The starting design is a 63-residue minibinder set against a Hedgehog/Intein (Hint) domain-containing protein from Alphaproteobacteria. It rests two helices and a loop on a surface made mostly of target loops. All structures and binding effects here are model predictions, so experiments might show something different.

Target sequence: MALIERTKIAFAKYRDSHQPDQAMNPGARRYSGDVDQMSSEDGLMCWVDGPVESIGSEPATKPLIPETPERRRLWVVTREHVLHALEVCDFGSQREAGAAKHSNLTGGGRAFVGGELVFLNEATIGITGSSGRYRLRNREEMAAIERAFIESGYNVWSMGYNQDVNRPNVFGLSDPEWVSS

Starting binder sequence: MIEKLSETGKNAAKFIQQIVKKYSNLSKEEKIEKIKEYAIRYYDYEDPDWKAAEEAVMNEVKD

Here is the predicted structure of the unmutated complex.
């Protein structure tokens, strides 16, 4: 089964279990242009693209995921798609925020959840469930999103959910955890 | 001061404390800038619980 089809199936299961989707968080800081819709020409991609599953670096080696946003992608799960795009990009640099926001992927529309990802190699990603605009709300939702990425064919290093602060962990403040087993 | 925060404020304070610990080698002003970066990216920046938590945590940080 192709990675695109696996991703479609995996996230359909996620959506079915996590109805309803959310409006953009009204408490998020607003910028001029923060709901302008990215296009494919701007770098918006549907479905999480990935390399052939069989290849890559040693999965047991804990990655050093950069603190800086240069390779960091935003992702959102909408009703129809899993969308992602580089945070640092020409689209974002031309707007007040200086970077893309999760709401630029959705055009300010609804989504189930958003987060961040880094492609570590062709088959391995690092993820967070962190978005101020489309918040992941508990550990169970984090586990479900981790499972959806795994079922779509990726090896996953996850920042996870921090029960002590009741929020997803973020890149740079703690170590990622291997969750593909 | 942290003990007087709401539950949401206490959770925000713990998150801010992670940032302060990570950047312990930076000046107080630089720490405040890091906290702002994380708030803008990951939190409700205008949330009164966040603002109260930031004030409470930073009142305990040496100049």
């Amino acid at each position: 089964m192709a990675l695109i089809e696996r991703t479609k199936i995996a996230f359909a299961k996620y959506r079915d279990s996590h109805q309803p989707d959310q409006a953009m968080n009204p408490g998020a800081r607003r910028y001029s242009g923060d709901v302008d819709q990215m296009s494919s020409e701007d770098g918006l991609m549907c479905w999480v693209d990935g390399p052939v599953e069989s290849i890559g670096s040693e999965p047991a080696t804990k990655p050093l995921i950069p603190e800086t946003p240069e390779r960091r992608r935003l992702w959102v799960v909408t009703r129809e798609h899993v969308l992602h795009a580089l945070e640092v990009c020409d689209f974002g640099s031309q707007r007040e925020a200086g970077a893309a926001k999760h709401s630029n992927l959705t055009g300010g529309g609804r989504a189930f959840v958003g987060g961040e990802l880094v492609f570590l190699n062709e088959a391995t990603i690092g993820i967070t469930g962190s978005s101020g605009r489309y918040r992941l709300r508990n550990r169970e939702e984090m586990a479900a999103i981790e499972r959806a990425f795994i079922e779509s064919g990726y090896n996953v290093w996850s920042m996870g959910y921090n029960q002590d602060v009741n929020r997803p962990n973020v890149f740079g403040l703690s170590d990622p955890e291997w969750v593909s087993s | 001061m942290i003990e007087k925060l709401s539950e949401t404020g206490k959770n925000a304070a713990k998150f801010i404390q992670q940032i302060v610990k990570k950047y312990s080698n930076l000046s107080k002003e630089e720490k405040i800038e890091k906290i702002k970066e994380y708030a803008i990216r990951y939190y409700d920046y205008e949330d009164p619980d966040w603002k109260a938590a930031e004030e409470a945590v930073m009142n305990e940080v040496k100049d």

The binder's first helix lies along the target's Val165, Val170 and Leu173, with its Lys22 forming a salt bridge to target Glu67. On the second helix, Arg41 and Tyr42 both reach the target's Glu116, while Ile40 leans on its Arg29. The binder loop that follows meets target Asn25, Arg29, Arg135 and Arg167.

If we swap in Lys14→Trp, does the binder hold onto the target any differently? Yes, it is predicted to hold less well. On the first helix, Lys14 hydrogen-bonds to the backbone of target Asp164 and rests against Val165. With tryptophan, no reliable binding position emerges. A bulky, rigid ring may be a poor substitute for a flexible, charged chain beside this loop.

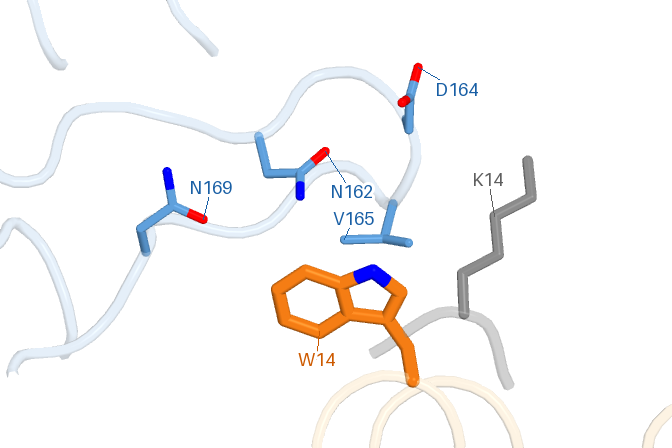
Lys14→Trp near target Asn162, Asp164, Val165 and Asn169, with the old side chain gray, the new one orange and target residues blue. The close-ups each come from a single predicted structure, whose polar contacts are dashed; only those that persist from model to model count as bonds in the text.

Is the binder worse after Gln18→Val than the best design so far? Yes, it is predicted to bind worse. Gln18, a turn further along, only grazes the target's Asn162, Val165, Asn169 and Leu173, yet the valine variant has no dependable placement. Such light contacts explain little, though valine's branched shape is generally less suited to a helix.

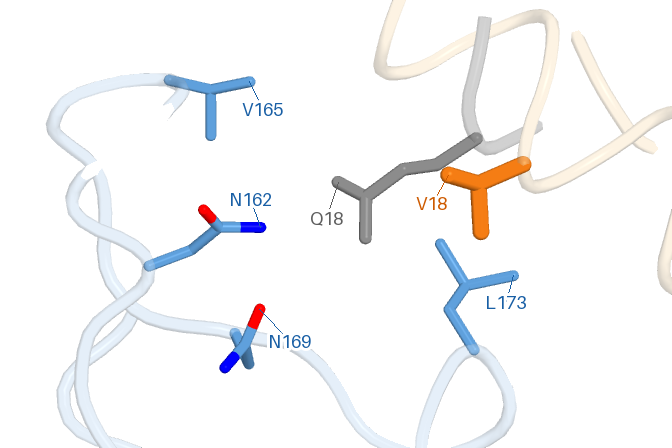
Gln18→Val beside target Asn162, Val165, Asn169 and Leu173.

Does Asn11→Lys compromise recognition of the target? No, predicted recognition is about the same. Asn11, on the first helix, touches target Val165, and the longer lysine reaches Asn166 too. Meanwhile the binder's Lys14 loses its contacts with Asp164 and Val165, so gain and loss may cancel.

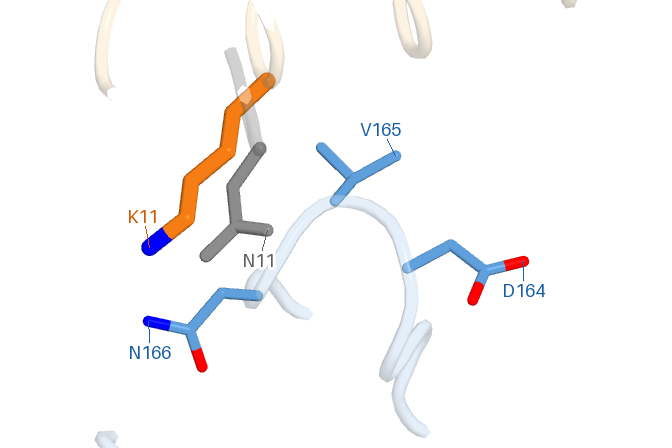
Asn11→Lys beside target Asp164, Val165 and Asn166.

What does Phe15→Lys give: a better binder, a worse one or an equivalent? A far worse one, by prediction. Phe15 presses against the target's Val170 and Leu173, and with lysine the binder's position becomes uncertain. The likely problem is a charge placed on a greasy patch that an aromatic ring covers well.

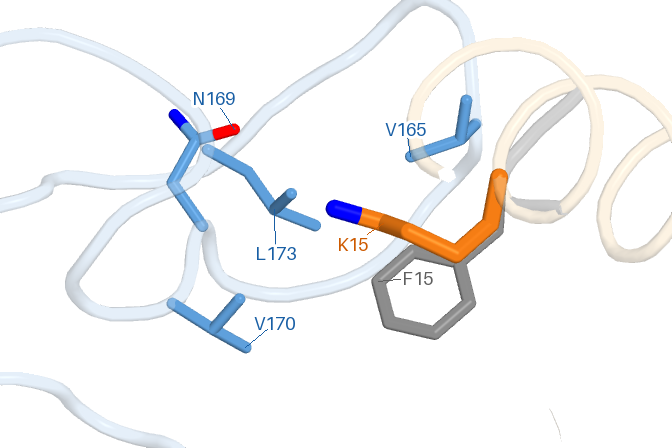
Phe15→Lys, with the variant laid onto the earlier design's pose, near target Val165, Asn169, Val170 and Leu173.

Is Ile40→Thr predicted to improve on the best design so far? No, the two are roughly equal. Threonine sits against target Arg29 just as isoleucine does, which suggests that this spot on the second helix has no particular need for a hydrophobic side chain.

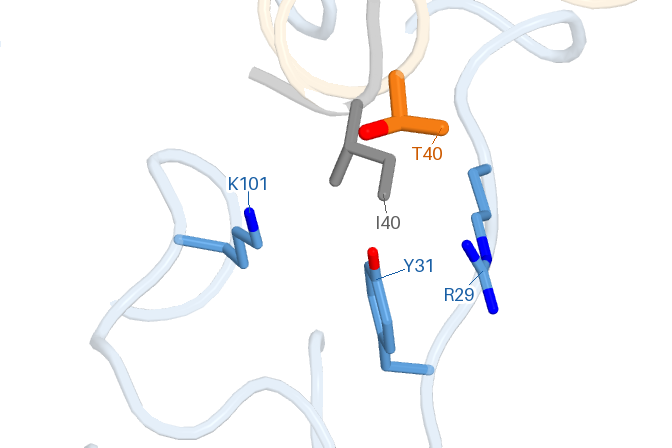
Ile40→Thr near target Arg29, Tyr31 and Lys101.

With Tyr42→Lys swapped in, does the binder's hold change? Yes, the predicted hold weakens. Tyr42 hydrogen-bonds to Glu116, on a target strand, nestles against that residue, Ser130 and Val170, and bonds to Arg167 through its backbone. Lysine could in principle pair with Glu116, but the variant finds no convincing fit. A positive charge apparently cannot replace the broad ring and its hydroxyl.

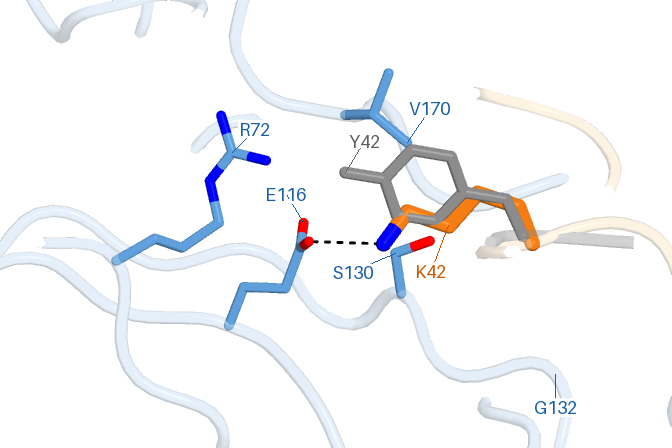
Tyr42→Lys among target Arg72, Glu116, Ser130, Gly132 and Val170.

Does Ile40→Glu leave us with a worse binder than the best design so far? No, it is predicted to bind far better. Glutamate keeps the contact with target Arg29, adds packing and a hydrogen bond with Tyr31, and forms a salt bridge with Lys101. The binder's Arg41 also gains a backbone-to-backbone hydrogen bond with target Gly132, although Lys14 loses its bond to Asp164.

Since neutral threonine made little difference here, the benefit probably comes from extending a negative charge into a positive part of the target. The replacement is carried forward.

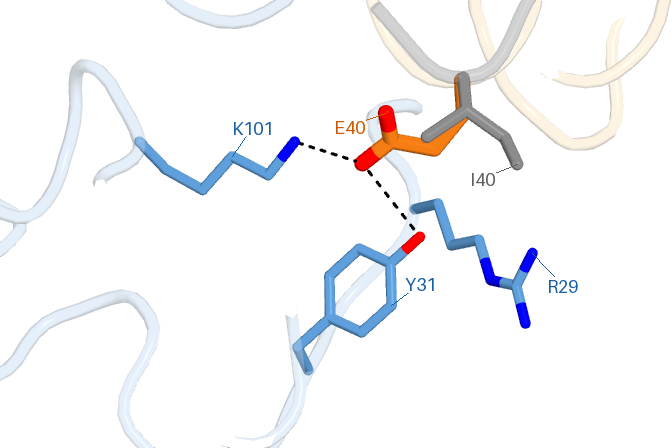
Ile40→Glu near target Arg29, Tyr31 and Lys101.

Is recognition compromised by Asn11→Glu? No, it is predicted to improve, and this replacement joins Glu40 in the best design so far. Glutamate touches both Val165 and Asn166 on the target, where asparagine touches only Val165. Lysine had the same reach without a benefit, albeit in the starting design, so length alone is an unlikely explanation. The negative charge may help, though no salt bridge appears.

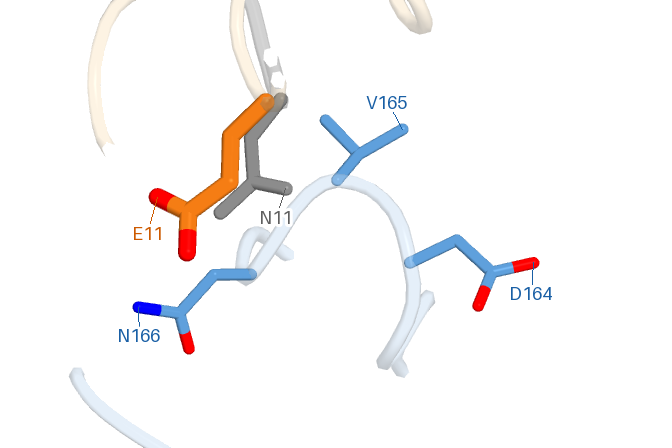
Asn11→Glu beside target Asp164, Val165 and Asn166.

How does Ala39→Gly compare: better, worse or equivalent? Better in predicted binding, so it is kept as well. Neither residue at this second-helix position makes a lasting contact with the target. Elsewhere, hydrogen bonds disappear between binder Lys22 and target Gly172, Glu40 and Tyr31, and Arg41 and Gly132, while Arg41 comes close to the similarly charged target Lys101. These changes do not account for the gain. Glycine may let the end of the helix settle differently, but that is a guess.

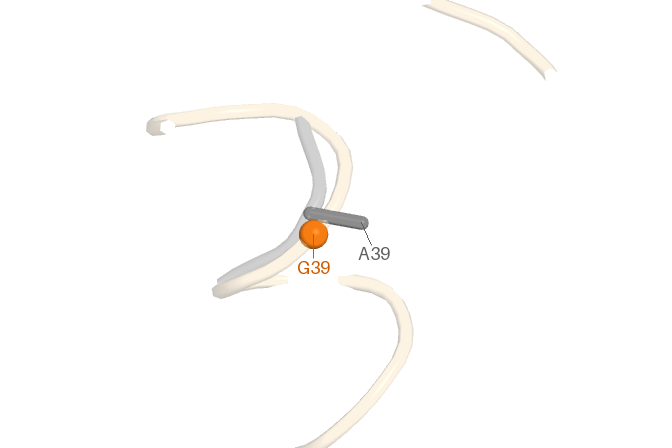
Ala39→Gly, with no target residue close enough to draw.

Would Tyr45→Phe be a predicted improvement on the best design so far? No, it is a large step backward. In the binder's loop, Tyr45 lies against target Arg29 and shares a backbone-to-backbone hydrogen bond with Gly27. Phenylalanine keeps no stable contact, and the binder shifts. Its Tyr38 and Asp44 pick up target Gly172 and Arg29, but the first helix loses contacts along Asp164 to Asn166. Only a hydroxyl has been removed, so that group may help seat the loop, though it has no evident bonding partner on the target.

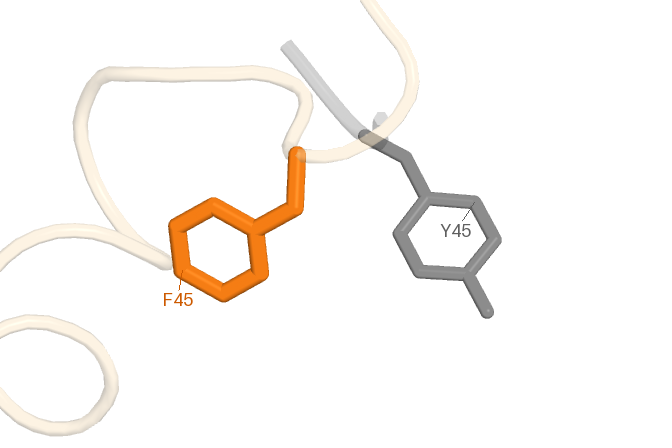
Tyr45→Phe, with the old binder laid onto the new pose and no target residue close enough to draw.

If we put in Lys14→Ser, does the binder hold on any differently? Yes, it is expected to lose some hold. Lys14 now rests on target Asp164, whereas serine hardly reaches Asp164 or Val165. Taken with the tryptophan trial, this suggests that a long, flexible, positive side chain suits the spot beside that acidic residue.

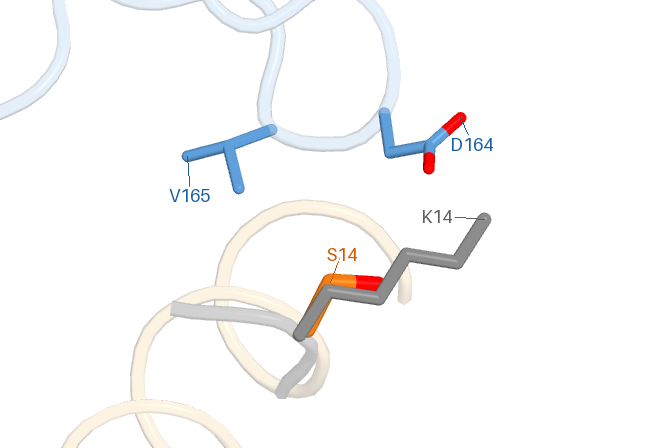
Lys14→Ser beside target Asp164 and Val165.

Is the binder worse off with Asp44→Thr than the best design so far? Yes, it is predicted to bind far worse. Asp44, in the loop, hydrogen-bonds to target Asn25 and touches Gly27. Threonine keeps only the Gly27 contact. The lost bond is a plausible cause, as is the loss of negative charge near the target's Arg135.

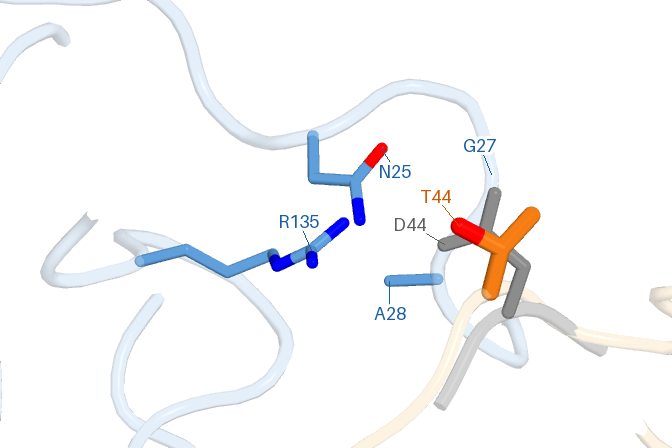
Asp44→Thr near target Asn25, Gly27, Ala28 and Arg135.

Does Tyr42→Val compromise recognition? Yes, predicted recognition suffers greatly. Valine bonds to target Arg135 and Arg167 through its backbone and touches Arg167, but gives up tyrosine's contacts with Glu116, Ser130 and Val170. The binder's Arg41 also loses its salt bridge to Glu87, and Glu11 and Lys14 slip off Asn166 and Asp164. Restored polar contacts at Lys22 and Glu40 do not compensate. As with lysine, the site seems to miss a ring that both fills it and bonds to Glu116.

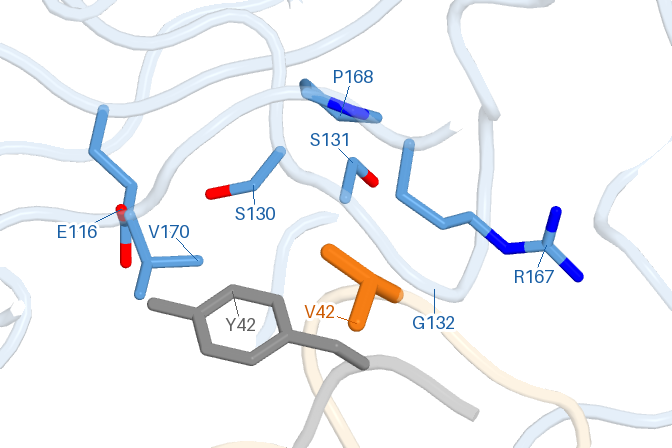
Tyr42→Val among target Glu116, Ser130, Ser131, Gly132, Arg167, Pro168 and Val170.

Is Glu11→Leu better, worse or equivalent? Worse, in the prediction. Leucine stays on target Val165 but loses Asn166, and a new salt bridge from binder Asp44 to target Arg135 does not make up for it. Across the residues tried here, reach combined with negative charge seems to serve best.

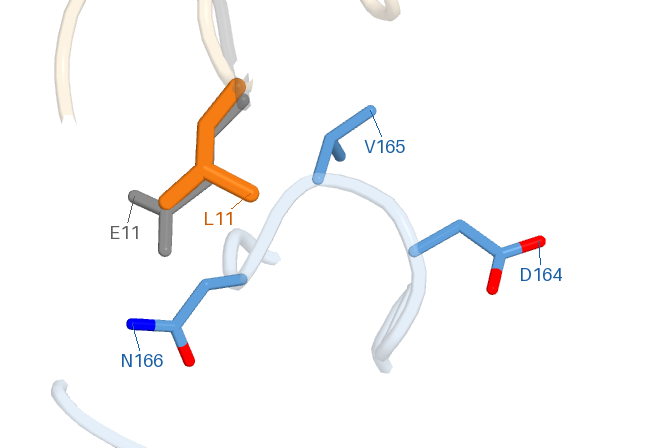
Glu11→Leu beside target Asp164, Val165 and Asn166.

Is the Tyr43→Lys variant predicted to beat the best design so far? No, it falls far behind. Tyr43, in the loop, lies against target Arg167 and hydrogen-bonds to it. Lysine instead touches and bonds to target Tyr31 as the binder moves. The first helix gains hydrogen bonds to Asn162, Asn166 and Gly172, but Lys14 leaves Asp164, Phe15 leaves Val170 and Glu40 leaves Arg29. Lysine probably makes a poor partner for the equally positive Arg167.

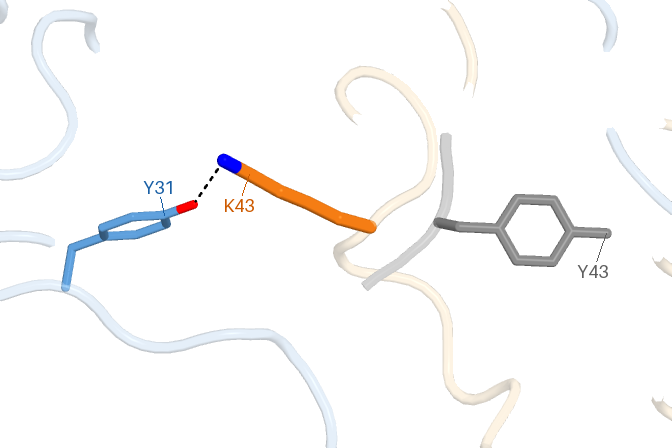
Tyr43→Lys, with the old binder laid onto the new pose, near target Tyr31.

And if we swap in Tyr43→Phe, is the hold any different? Yes, it is predicted to be far weaker. The ring still lies against target Arg167, but its hydrogen bond is gone, as is the backbone bond from binder Tyr42 to the same arginine. Asp44 gains a salt bridge to Arg135, again without rescuing the design. Neither lysine nor phenylalanine bonds to Arg167, which points to tyrosine's hydroxyl as important.

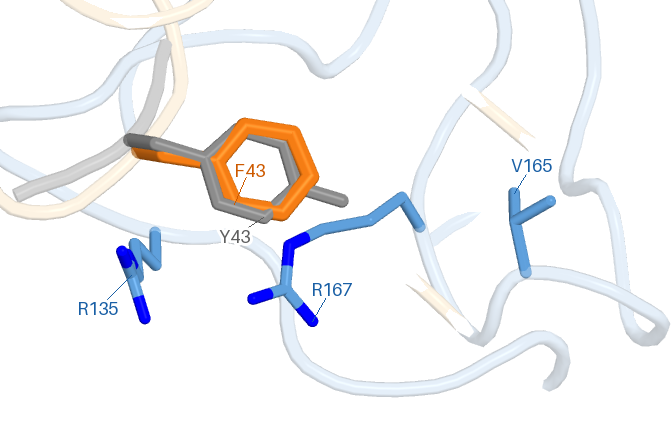
Tyr43→Phe near target Arg135, Val165 and Arg167.

The best design overall carries Asn11→Glu + Ala39→Gly + Ile40→Glu. It is predicted to bind far better than the start, with a confidently modelled interface in which Glu40 now makes its salt bridge with target Arg29.

Final binder sequence: MIEKLSETGKEAAKFIQQIVKKYSNLSKEEKIEKIKEYGERYYDYEDPDWKAAEEAVMNEVKD

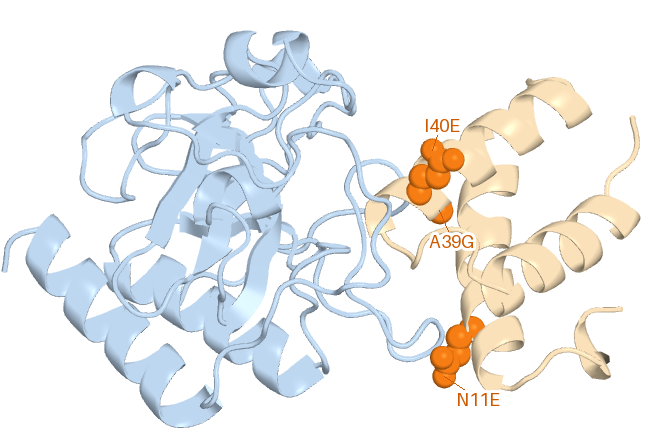
The whole final complex, with the target pale blue, the binder pale orange and the side chains that differ from the start as orange spheres.

For this target, the predictions favor hydrophobic cover over its Val165, Val170 and Leu173, supplied by the binder's Phe15 alongside Ile19 and Tyr38, which were never varied. They favor a polar rim on the first helix, with glutamate at 11, lysine at 14 and glutamine at 18. On the second helix they favor an acid at 40, facing the target's Arg29 and Lys101, and glycine at 39 for reasons that remain unclear. The salt bridges from binder Lys22 to Glu67 and from Arg41 to Glu87 and Glu116 are present but untested.

Binder positions 42 to 45 appear especially demanding: tyrosine against target Glu116, tyrosine against Arg167, aspartate bonding to Asn25 and tyrosine against Arg29. The changes to avoid, by these predictions, are putting charge on the hydrophobic patch, trading Tyr42 or Tyr43 for lysine, shrinking Tyr42, neutralizing Asp44, or removing the hydroxyl from either loop tyrosine.